# Side-chain changes in a nanobody against an ArsC family reductase

The target was a bacterial ArsC family reductase: MMTLYGIKNCDTVKAARQWLEQNTVEYRFHDLRSDGLTQELLLHWFEETDWKTLLNQRSTSWRQLDDGQKSDLSETKALHLMQAFPTLIKRPVLDTGSQIIIGFKAEDYQSRLS

The starting nanobody, numbered sequentially along its chain, was: QVQLVESGGGLVQAGGSLRLSCAASGFTGSILAMGWYRQAPGKQRELVAAIADPRLFNYADFVEGRFTISRGNAKNTVYLQMNSLSVEDTAVYYCATVLHLRRGVYEWYWGQGTQVTVSS

Here is the predicted structure of the unmutated complex.
């Protein structure tokens, strides 16, 4: 069972869900705000990829932080910020059971999931 | 010894408003984030709203624009303005903060909770 993580009103998340459904891929959707976001889940993702890769530095949320919050950024600080403000995380995150895929591109999903 | 003191809860009729406040004290270090969570009987604690300086907000979907989180003039104070309350908003509301205590050390702290009861 694959799990797609994201925020339900996000355009890239909607596109990923549409692709998965059109291609008859069985998956569960997990909303990062309403369905919870634990430190265990984030640490699992950090083990699968670099936390800097998960950080959405192009987001409005990132731009809304002051320089003090952005300075001396570490894995531990990022963990707590992402847990409190999930919009700081690149989305969607697709957990296939064997790997995670960050973001959505149809050609990427097609090559990895087919 | 870190203390979070909530106030402003109580009984209100549906459609009414309440303003919750929370003051943090008894710590050294800095506040990374503050927020409000709630727990109804038989349910798990859930996020209502969170704020990090200066303008980073996180609101639960069920808020639907009815609640506003803000910081007070004192940086250790957070408010939750709750408008258009319904029976489904009945819960104990908890203030929460993430403190940066020292290099690499972050901890969550919780208040005792304040009861909000919305009658029909």
């Amino acid at each position: 069972m694959m799990t797609l993580y994201g925020i339900k009103n996000c355009d890239t998340v909607k596109a990923a869900r549409q692709w998965l459904e059109q291609n008859t891929v069985e998956y569960r959707f997990h909303d990062l705000r309403s369905d919870g976001l634990t430190q265990e889940l984030l640490l699992h993702w950090f083990e699968e990829t670099d936390w800097k890769t998960l950080l959405n530095q192009r987001s409005t949320s990132w731009r809304q932080l002051d320089d003090g919050q952005k300075s001396d950024l570490s894995e531990t600080k990022a963990l707590h910020l992402m847990q409190a403000f999930p919009t700081l995380i690149k989305r969607p995150v697709l957990d296939t059971g064997s790997q995670i895929i960050i973001g959505f591109k149809a050609e990427d999903y097609q090559s990895r999931l087919s | 010894q870190v203390q979070l003191v909530e106030s402003g809860g109580g009984l209100v009729q549906a459609g009414g408003s309440l303003r919750l406040s929370c003051a943090a004290s008894g710590f050294t270090g800095s506040i990374l984030a503050m927020g409000w969570y709630r727990q109804a009987p038989g349910k798990q604690r859930e996020l209502v709203a969170a704020i990090a300086d200066p303008r980073l907000f996180n609101y639960a979907d069920f808020v639907e624009g009815r609640f506003t989180i803000s910081r007070g003039n004192a940086k250790n104070t957070v408010y939750l303005q709750m408008n258009s309350l319904s029976v489904e908003d009945t819960a104990v509301y908890y203030c929460a903060t993430v403190l940066h205590l020292r290099r690499g050390v972050y901890e969550w702290y919780w208040g005792q909770g304040t009861q909000v009861t919305v009658s029909s």

All structures and binding effects described here were predicted by computation, and none was measured.

## 1. A to L at position 33

The variant with A to L at position 33, modelled with the target, was seemingly a stronger binder than the starting design. This CDR1 alanine had touched only target F85, whereas leucine reached A84 as well, probably covering more of that nonpolar patch. The variant became the template for further changes.

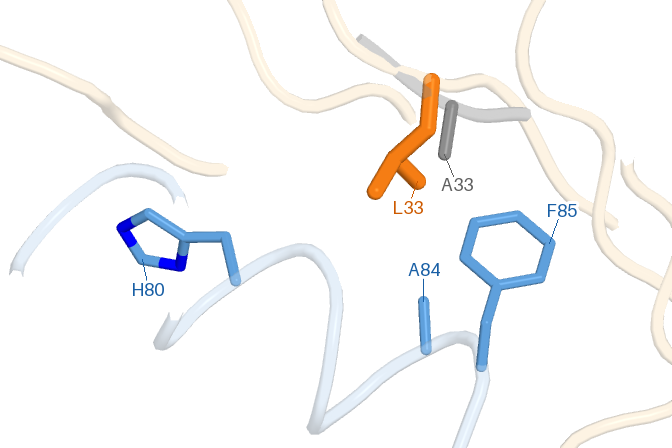
A to L at position 33, with the old side chain gray, the new one orange, and target H80, A84 and F85 blue. Each close-up shows one of several predicted models, with close polar atoms joined by dashes; a bond that most other predictions lack is treated as absent in the text.

## 2. L to R at position 56

L to R at position 56 was evaluated next, and was predicted to bind far more weakly than the template. The CDR2 leucine had rested against target S61, L65 and F85, and with arginine no reliable complex emerged. A charge was presumably hard to accommodate on that largely hydrophobic surface, and leucine stayed.

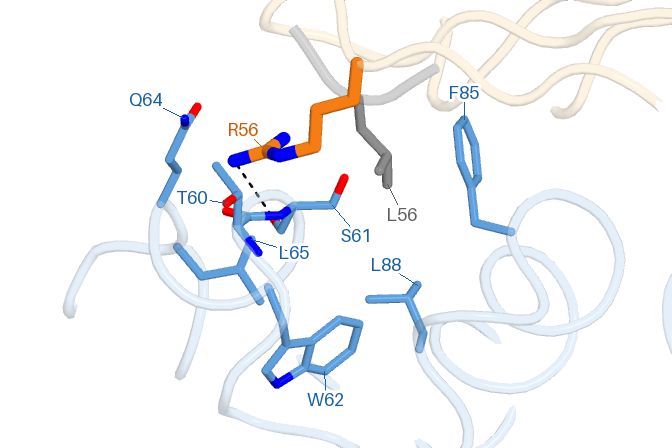
L to R at position 56, beside target S61, Q64, L65 and F85.

## 3. L to R at position 33

Binding was evaluated for L to R at position 33, which was predicted to hurt it badly. Leucine had covered target A84 and F85, but the arginine variant could not be placed with confidence. Neither target side chain could pair with a guanidinium group, which may explain the result. The change was dropped.

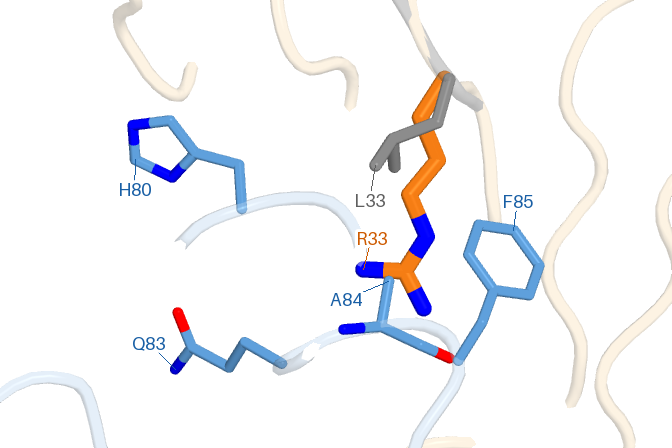
L to R at position 33, laid onto the template's pose near target H80, A84 and F85.

## 4. A to W at position 50

Modelled in the complex, the variant with A to W at position 50 appeared to be a much weaker binder. The CDR2 alanine had sat against target F85, and tryptophan left the binding mode uncertain. There was probably too little room for an indole, and the template kept alanine.

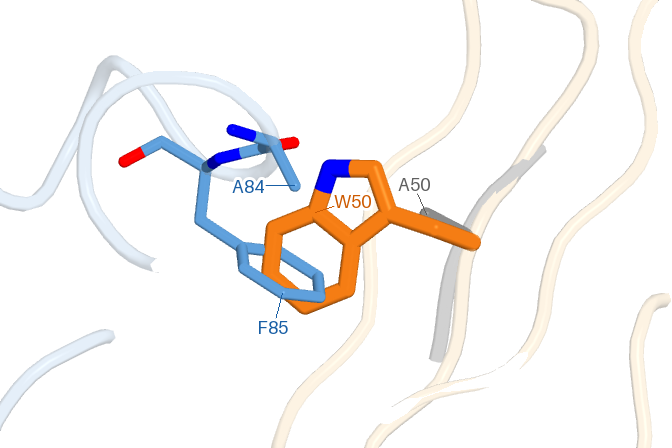
A to W at position 50, overlaid on the template's pose beside target A84 and F85.

## 5. A to R at position 52

The next variant carried A to R at position 52. It was expected to bind far more weakly than the template. This CDR2 alanine also lay against target F85, and again the replacement gave no dependable structure for the complex. Bulk, charge or both could have been responsible, and alanine was retained.

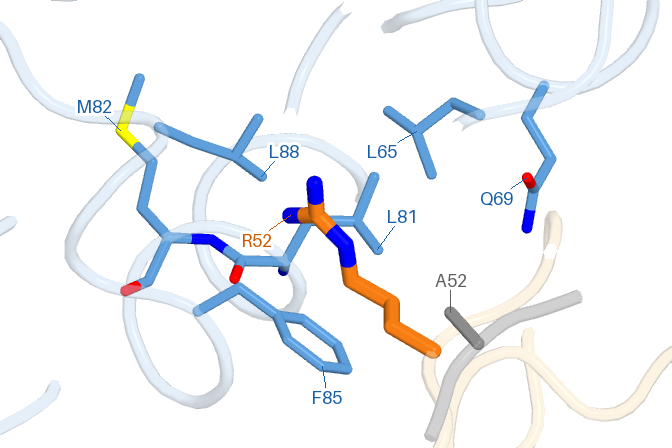
A to R at position 52, placed on the template's pose among target L65, Q69, L81 and F85.

## 6. L to Y at position 32 and L to M at position 33

L to Y at position 32 and L to M at position 33 were evaluated together, and sharply reduced predicted binding. Binder L32 had contacted target K77 and L81, while its neighbour covered A84 and F85. The variant had no trustworthy bound arrangement, and neither change could be blamed individually. Both leucines stayed.

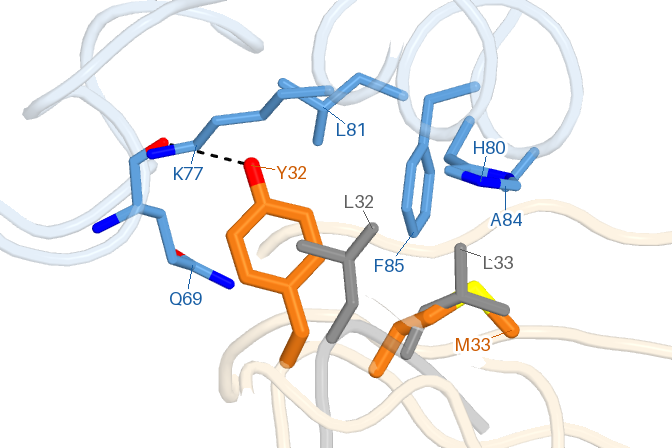
L to Y at position 32 and L to M at position 33, near target K77, L81, A84 and F85.

## 7. D to N at position 53

The variant with D to N at position 53 was modelled as a stronger binder. In CDR2, aspartate had only grazed target Q64, L65, D66 and Q69. Asparagine hydrogen-bonded to the Q64 backbone and to Q69, which also gained a bond to the backbone of binder A52. The amide likely helped by supplying a donor and removing a negative charge near target D66. This became the template.

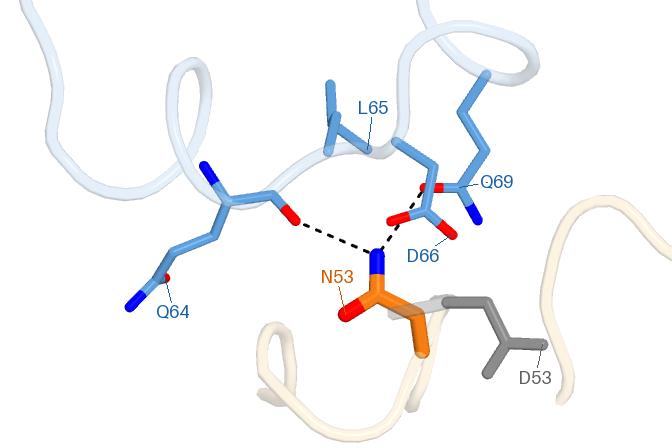
D to N at position 53, with target Q64, L65, D66 and Q69.

## 8. N to M at position 58

N to M at position 58 was tried, and this binder was predicted to bind more weakly than the template. The CDR2 asparagine had hydrogen-bonded to target R33 and the A84 backbone while touching F85. Methionine kept only the F85 contact. Binder Y59 also lost its backbone bond to target R33, and binder L33 came away from F85. The polar amide seemed to matter, and it was kept.

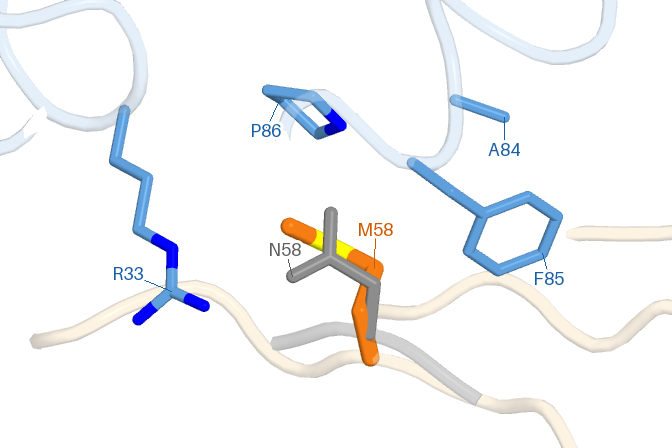
N to M at position 58, beside target R33, A84, F85 and P86.

## 9. A to F at position 50 and A to Y at position 52

Binding was computed for A to F at position 50 with A to Y at position 52, which together hurt it greatly. Both rings still met target F85, with phenylalanine adding A84 and tyrosine adding L65, D66 and Q69, including a hydrogen bond to D66. However, binder A52's backbone bond to target Q69 disappeared, as did the bonds from binder N53 to Q69 and binder N58 to R33. The bulk apparently disturbed its neighbours, and both changes were discarded.

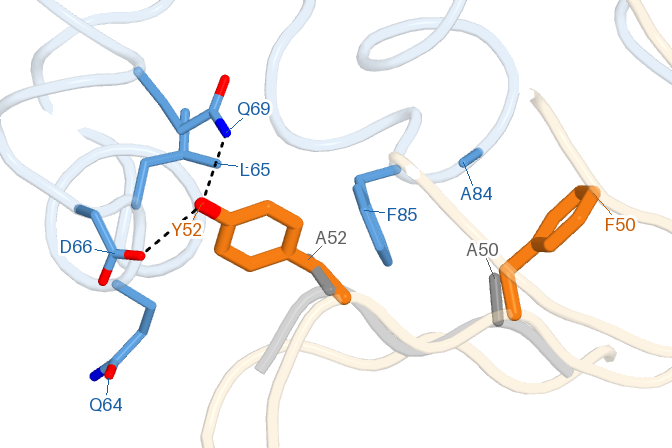
A to F at position 50 and A to Y at position 52, among target L65, D66, Q69, A84 and F85.

## 10. Y to I at position 106

The modelled variant with Y to I at position 106 seemed no different as a binder. Like the CDR3 tyrosine, isoleucine lay against target T76 and K77. Target H80 lost hydrogen bonds to this residue's backbone and to binder W108, while binder L32 and L33 gained contacts with target Q69 and L81, respectively. These shifts may have cancelled out, and the template was unchanged.

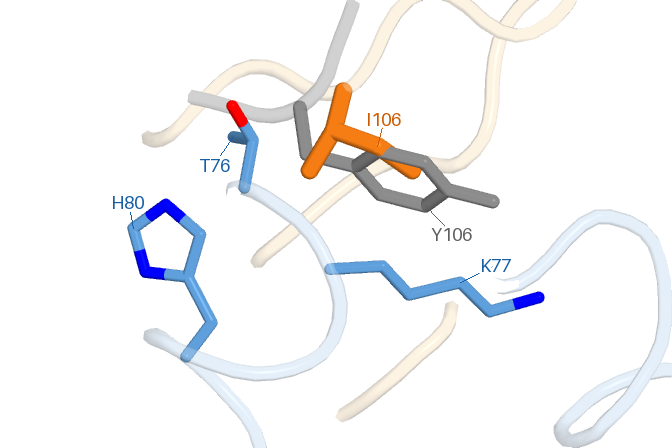
Y to I at position 106, with target T76, K77 and H80.

## 11. Y to W at position 106

Y to W at position 106 followed, and was predicted to bind more strongly than the template. Tryptophan preserved the contact with target K77 and the backbone bond to H80, and its backbone now bonded to T76 too. The backbones of binder G104 and L32 gained bonds to target S74 and Q69. The larger ring may have seated the loop better, and it was carried forward.

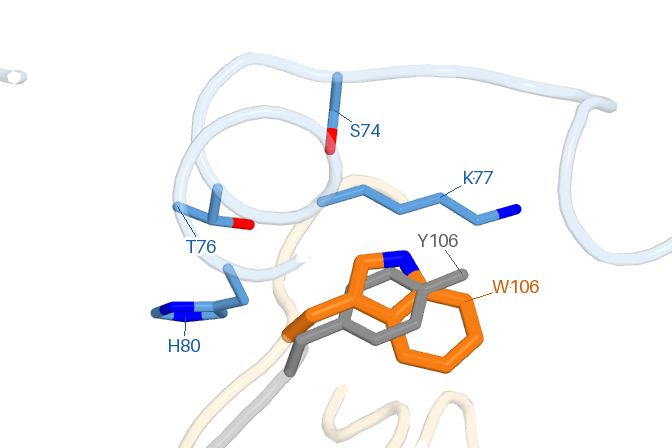
Y to W at position 106, near target S74, T76, K77 and H80.

## 12. W to F at position 106

Binding was evaluated for W to F at position 106, which caused a large predicted loss. Phenylalanine touched target T76, K77 and H80, but the backbone bonds from this position were gone, along with those from binder L32 and G104. That suggested a looser loop, although it did not fully explain the size of the drop. The template kept tryptophan.

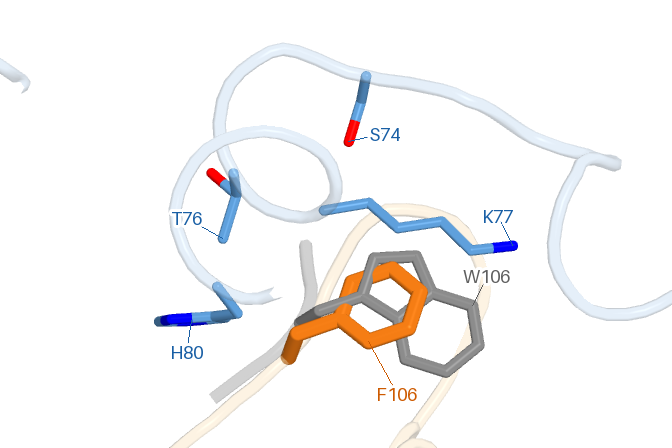
W to F at position 106, beside target S74, T76, K77 and H80.

## 13. L to G at position 33 and N to S at position 58

With L to G at position 33 and N to S at position 58, the modelled variant looked a far weaker binder. Glycine gave up leucine's contacts with target L81, A84 and F85. Serine still reached the A84 backbone and F85 but not target R33, which also lost its bond to binder Y59 and its salt bridge with binder D61. New CDR3 bonds to target D72 evidently did not compensate. Either change could have dominated, and neither was kept.

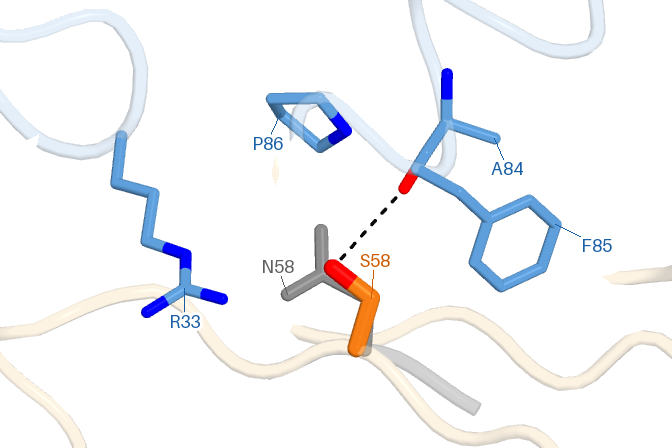
N to S at position 58, with target R33, A84, F85 and P86.

## 14. W to Y at position 106 and W to Q at position 108

W to Y at position 106 was evaluated with W to Q at position 108. This binder was predicted to bind more strongly than the template, and replaced it. Tyrosine retained the backbone bonds to target T76 and H80 and added hydrogen bonds to D72 and K77. At position 108, also in CDR3, glutamine traded tryptophan's contacts with target H80 for a bond to Q39. Binder H100 and G104 gained bonds to target D72.

This sequence differed from variant 7 only at position 108, so glutamine was the more favorable partner for Y106, perhaps because it let the loop settle toward D72.

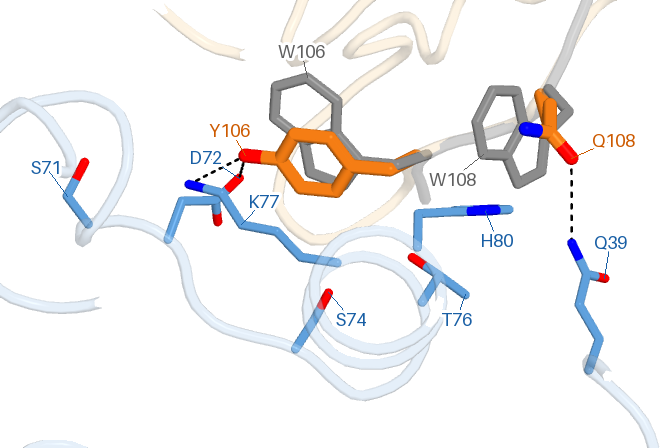
W to Y at position 106 and W to Q at position 108, among target Q39, D72, T76, K77 and H80.

## 15. Y to F at position 106

Binding was computed for Y to F at position 106, which neither helped nor hurt appreciably. The hydrogen bonds to target D72 and K77 vanished, but packing against T76 and K77 and the backbone bonds to T76 and H80 survived. The hydroxyl thus seemed dispensable, and the intact backbone bonds may explain the contrast with variant 12. Tyrosine remained in the template.

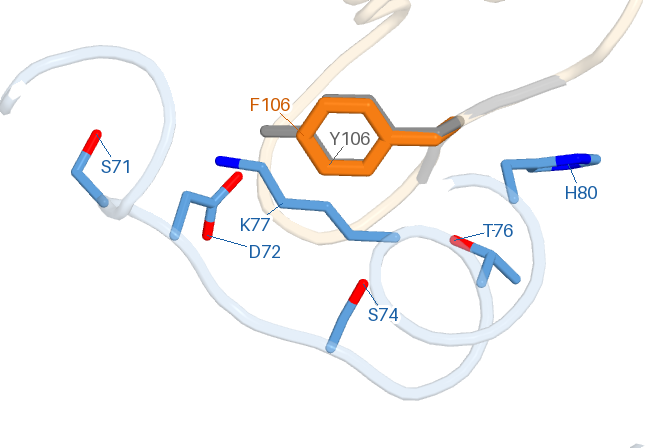
Y to F at position 106, near target D72, T76, K77 and H80.

## 16. L to I at position 32

The variant with L to I at position 32 was, as modelled, a much weaker binder. Leucine had fitted against target Q69, K77 and L81, whereas isoleucine only brushed Q69 and L81. CDR3 also lost backbone bonds to target S74 and T76, despite gains at D72 and H80. Branching nearer the main chain probably suited this site poorly, and leucine stayed.

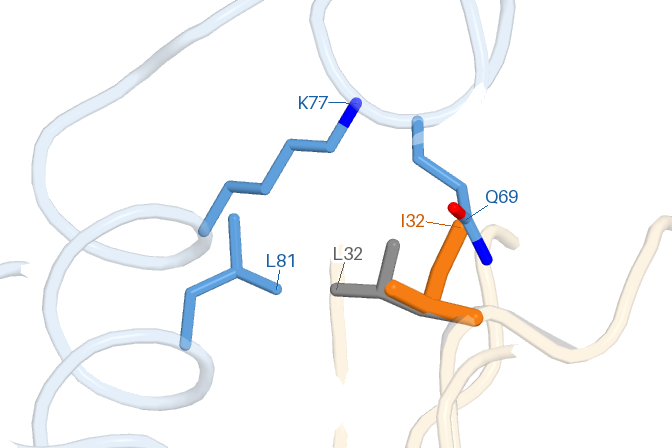
L to I at position 32, with target Q69, K77 and L81.

## 17. A to G at position 50

A to G at position 50 was evaluated, and was expected to bind about as strongly as the template. Removing the methyl left only a glancing contact with target F85. Given the tryptophan result, being small seemed more important here than that contact. The change was not adopted.

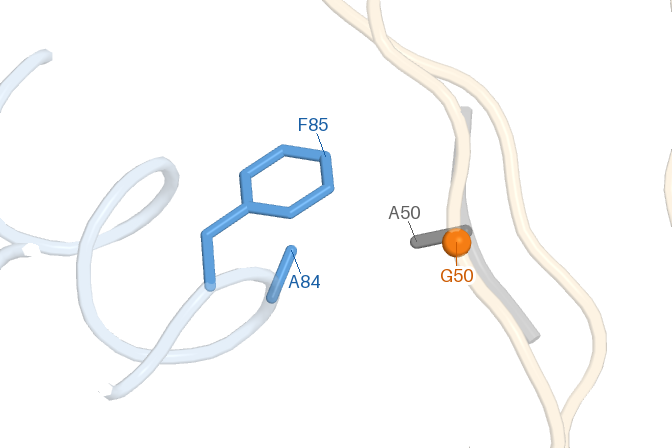
A to G at position 50, beside target A84 and F85.

## 18. N to D at positions 53 and 58

Binding was evaluated for N to D at both positions 53 and 58, which was predicted to hurt it severely. Binder D53 lost the amide's bonds to target Q64 and Q69, bonding to Q69 only through its backbone. Binder D58 formed a salt bridge with target R33 but lost the A84 backbone bond, and binder R55 let go of target Q64. Carboxylates cannot donate to backbone carbonyls, a plausible cause, although the two changes were not separated here. Both asparagines stayed.

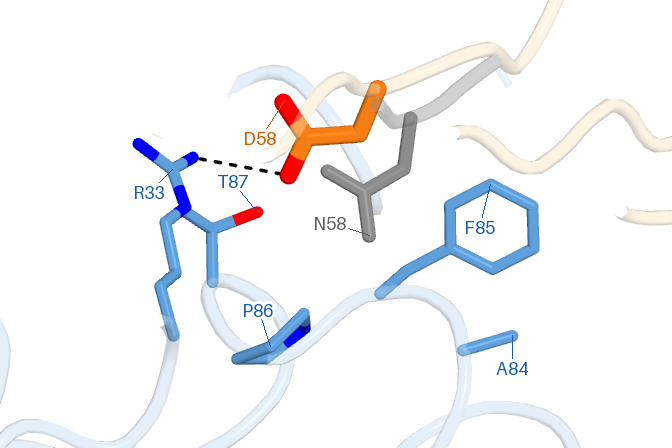
N to D at position 58, near target R33, A84, F85 and P86.

## What the predictions favored

Variant 14 was the best overall, with a confidently modelled interface and far better predicted binding than the start. It carried A to L at position 33, D to N at position 53 and W to Q at position 108.

Its sequence was: QVQLVESGGGLVQAGGSLRLSCAASGFTGSILLMGWYRQAPGKQRELVAAIANPRLFNYADFVEGRFTISRGNAKNTVYLQMNSLSVEDTAVYYCATVLHLRRGVYEQYWGQGTQVTVSS

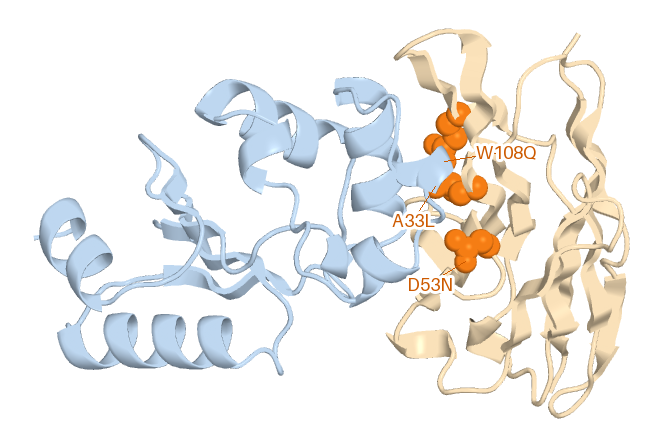
The whole final complex, with the target pale blue, the binder pale orange and the side chains that differ from the start as orange spheres.

The predictions favored a close hydrophobic fit around target L65, L81, A84 and F85, made by leucines at binder positions 32, 33 and 56, alanine at 52, and alanine or glycine at 50. Beside that patch they favored asparagines at 53 and 58, whose amides reached both backbone and side chains of the target. In CDR3 they favored glutamine at 108 with tyrosine or phenylalanine at 106, and a loop backbone bonded along target D72 to H80.

The changes to avoid, by the same predictions, were arginine at 33, 52 or 56, bulky rings around 50 and 52, isoleucine at 32, methionine at 58, aspartate at 53 alone or paired with another at 58, and phenylalanine at 106 while tryptophan occupied 108.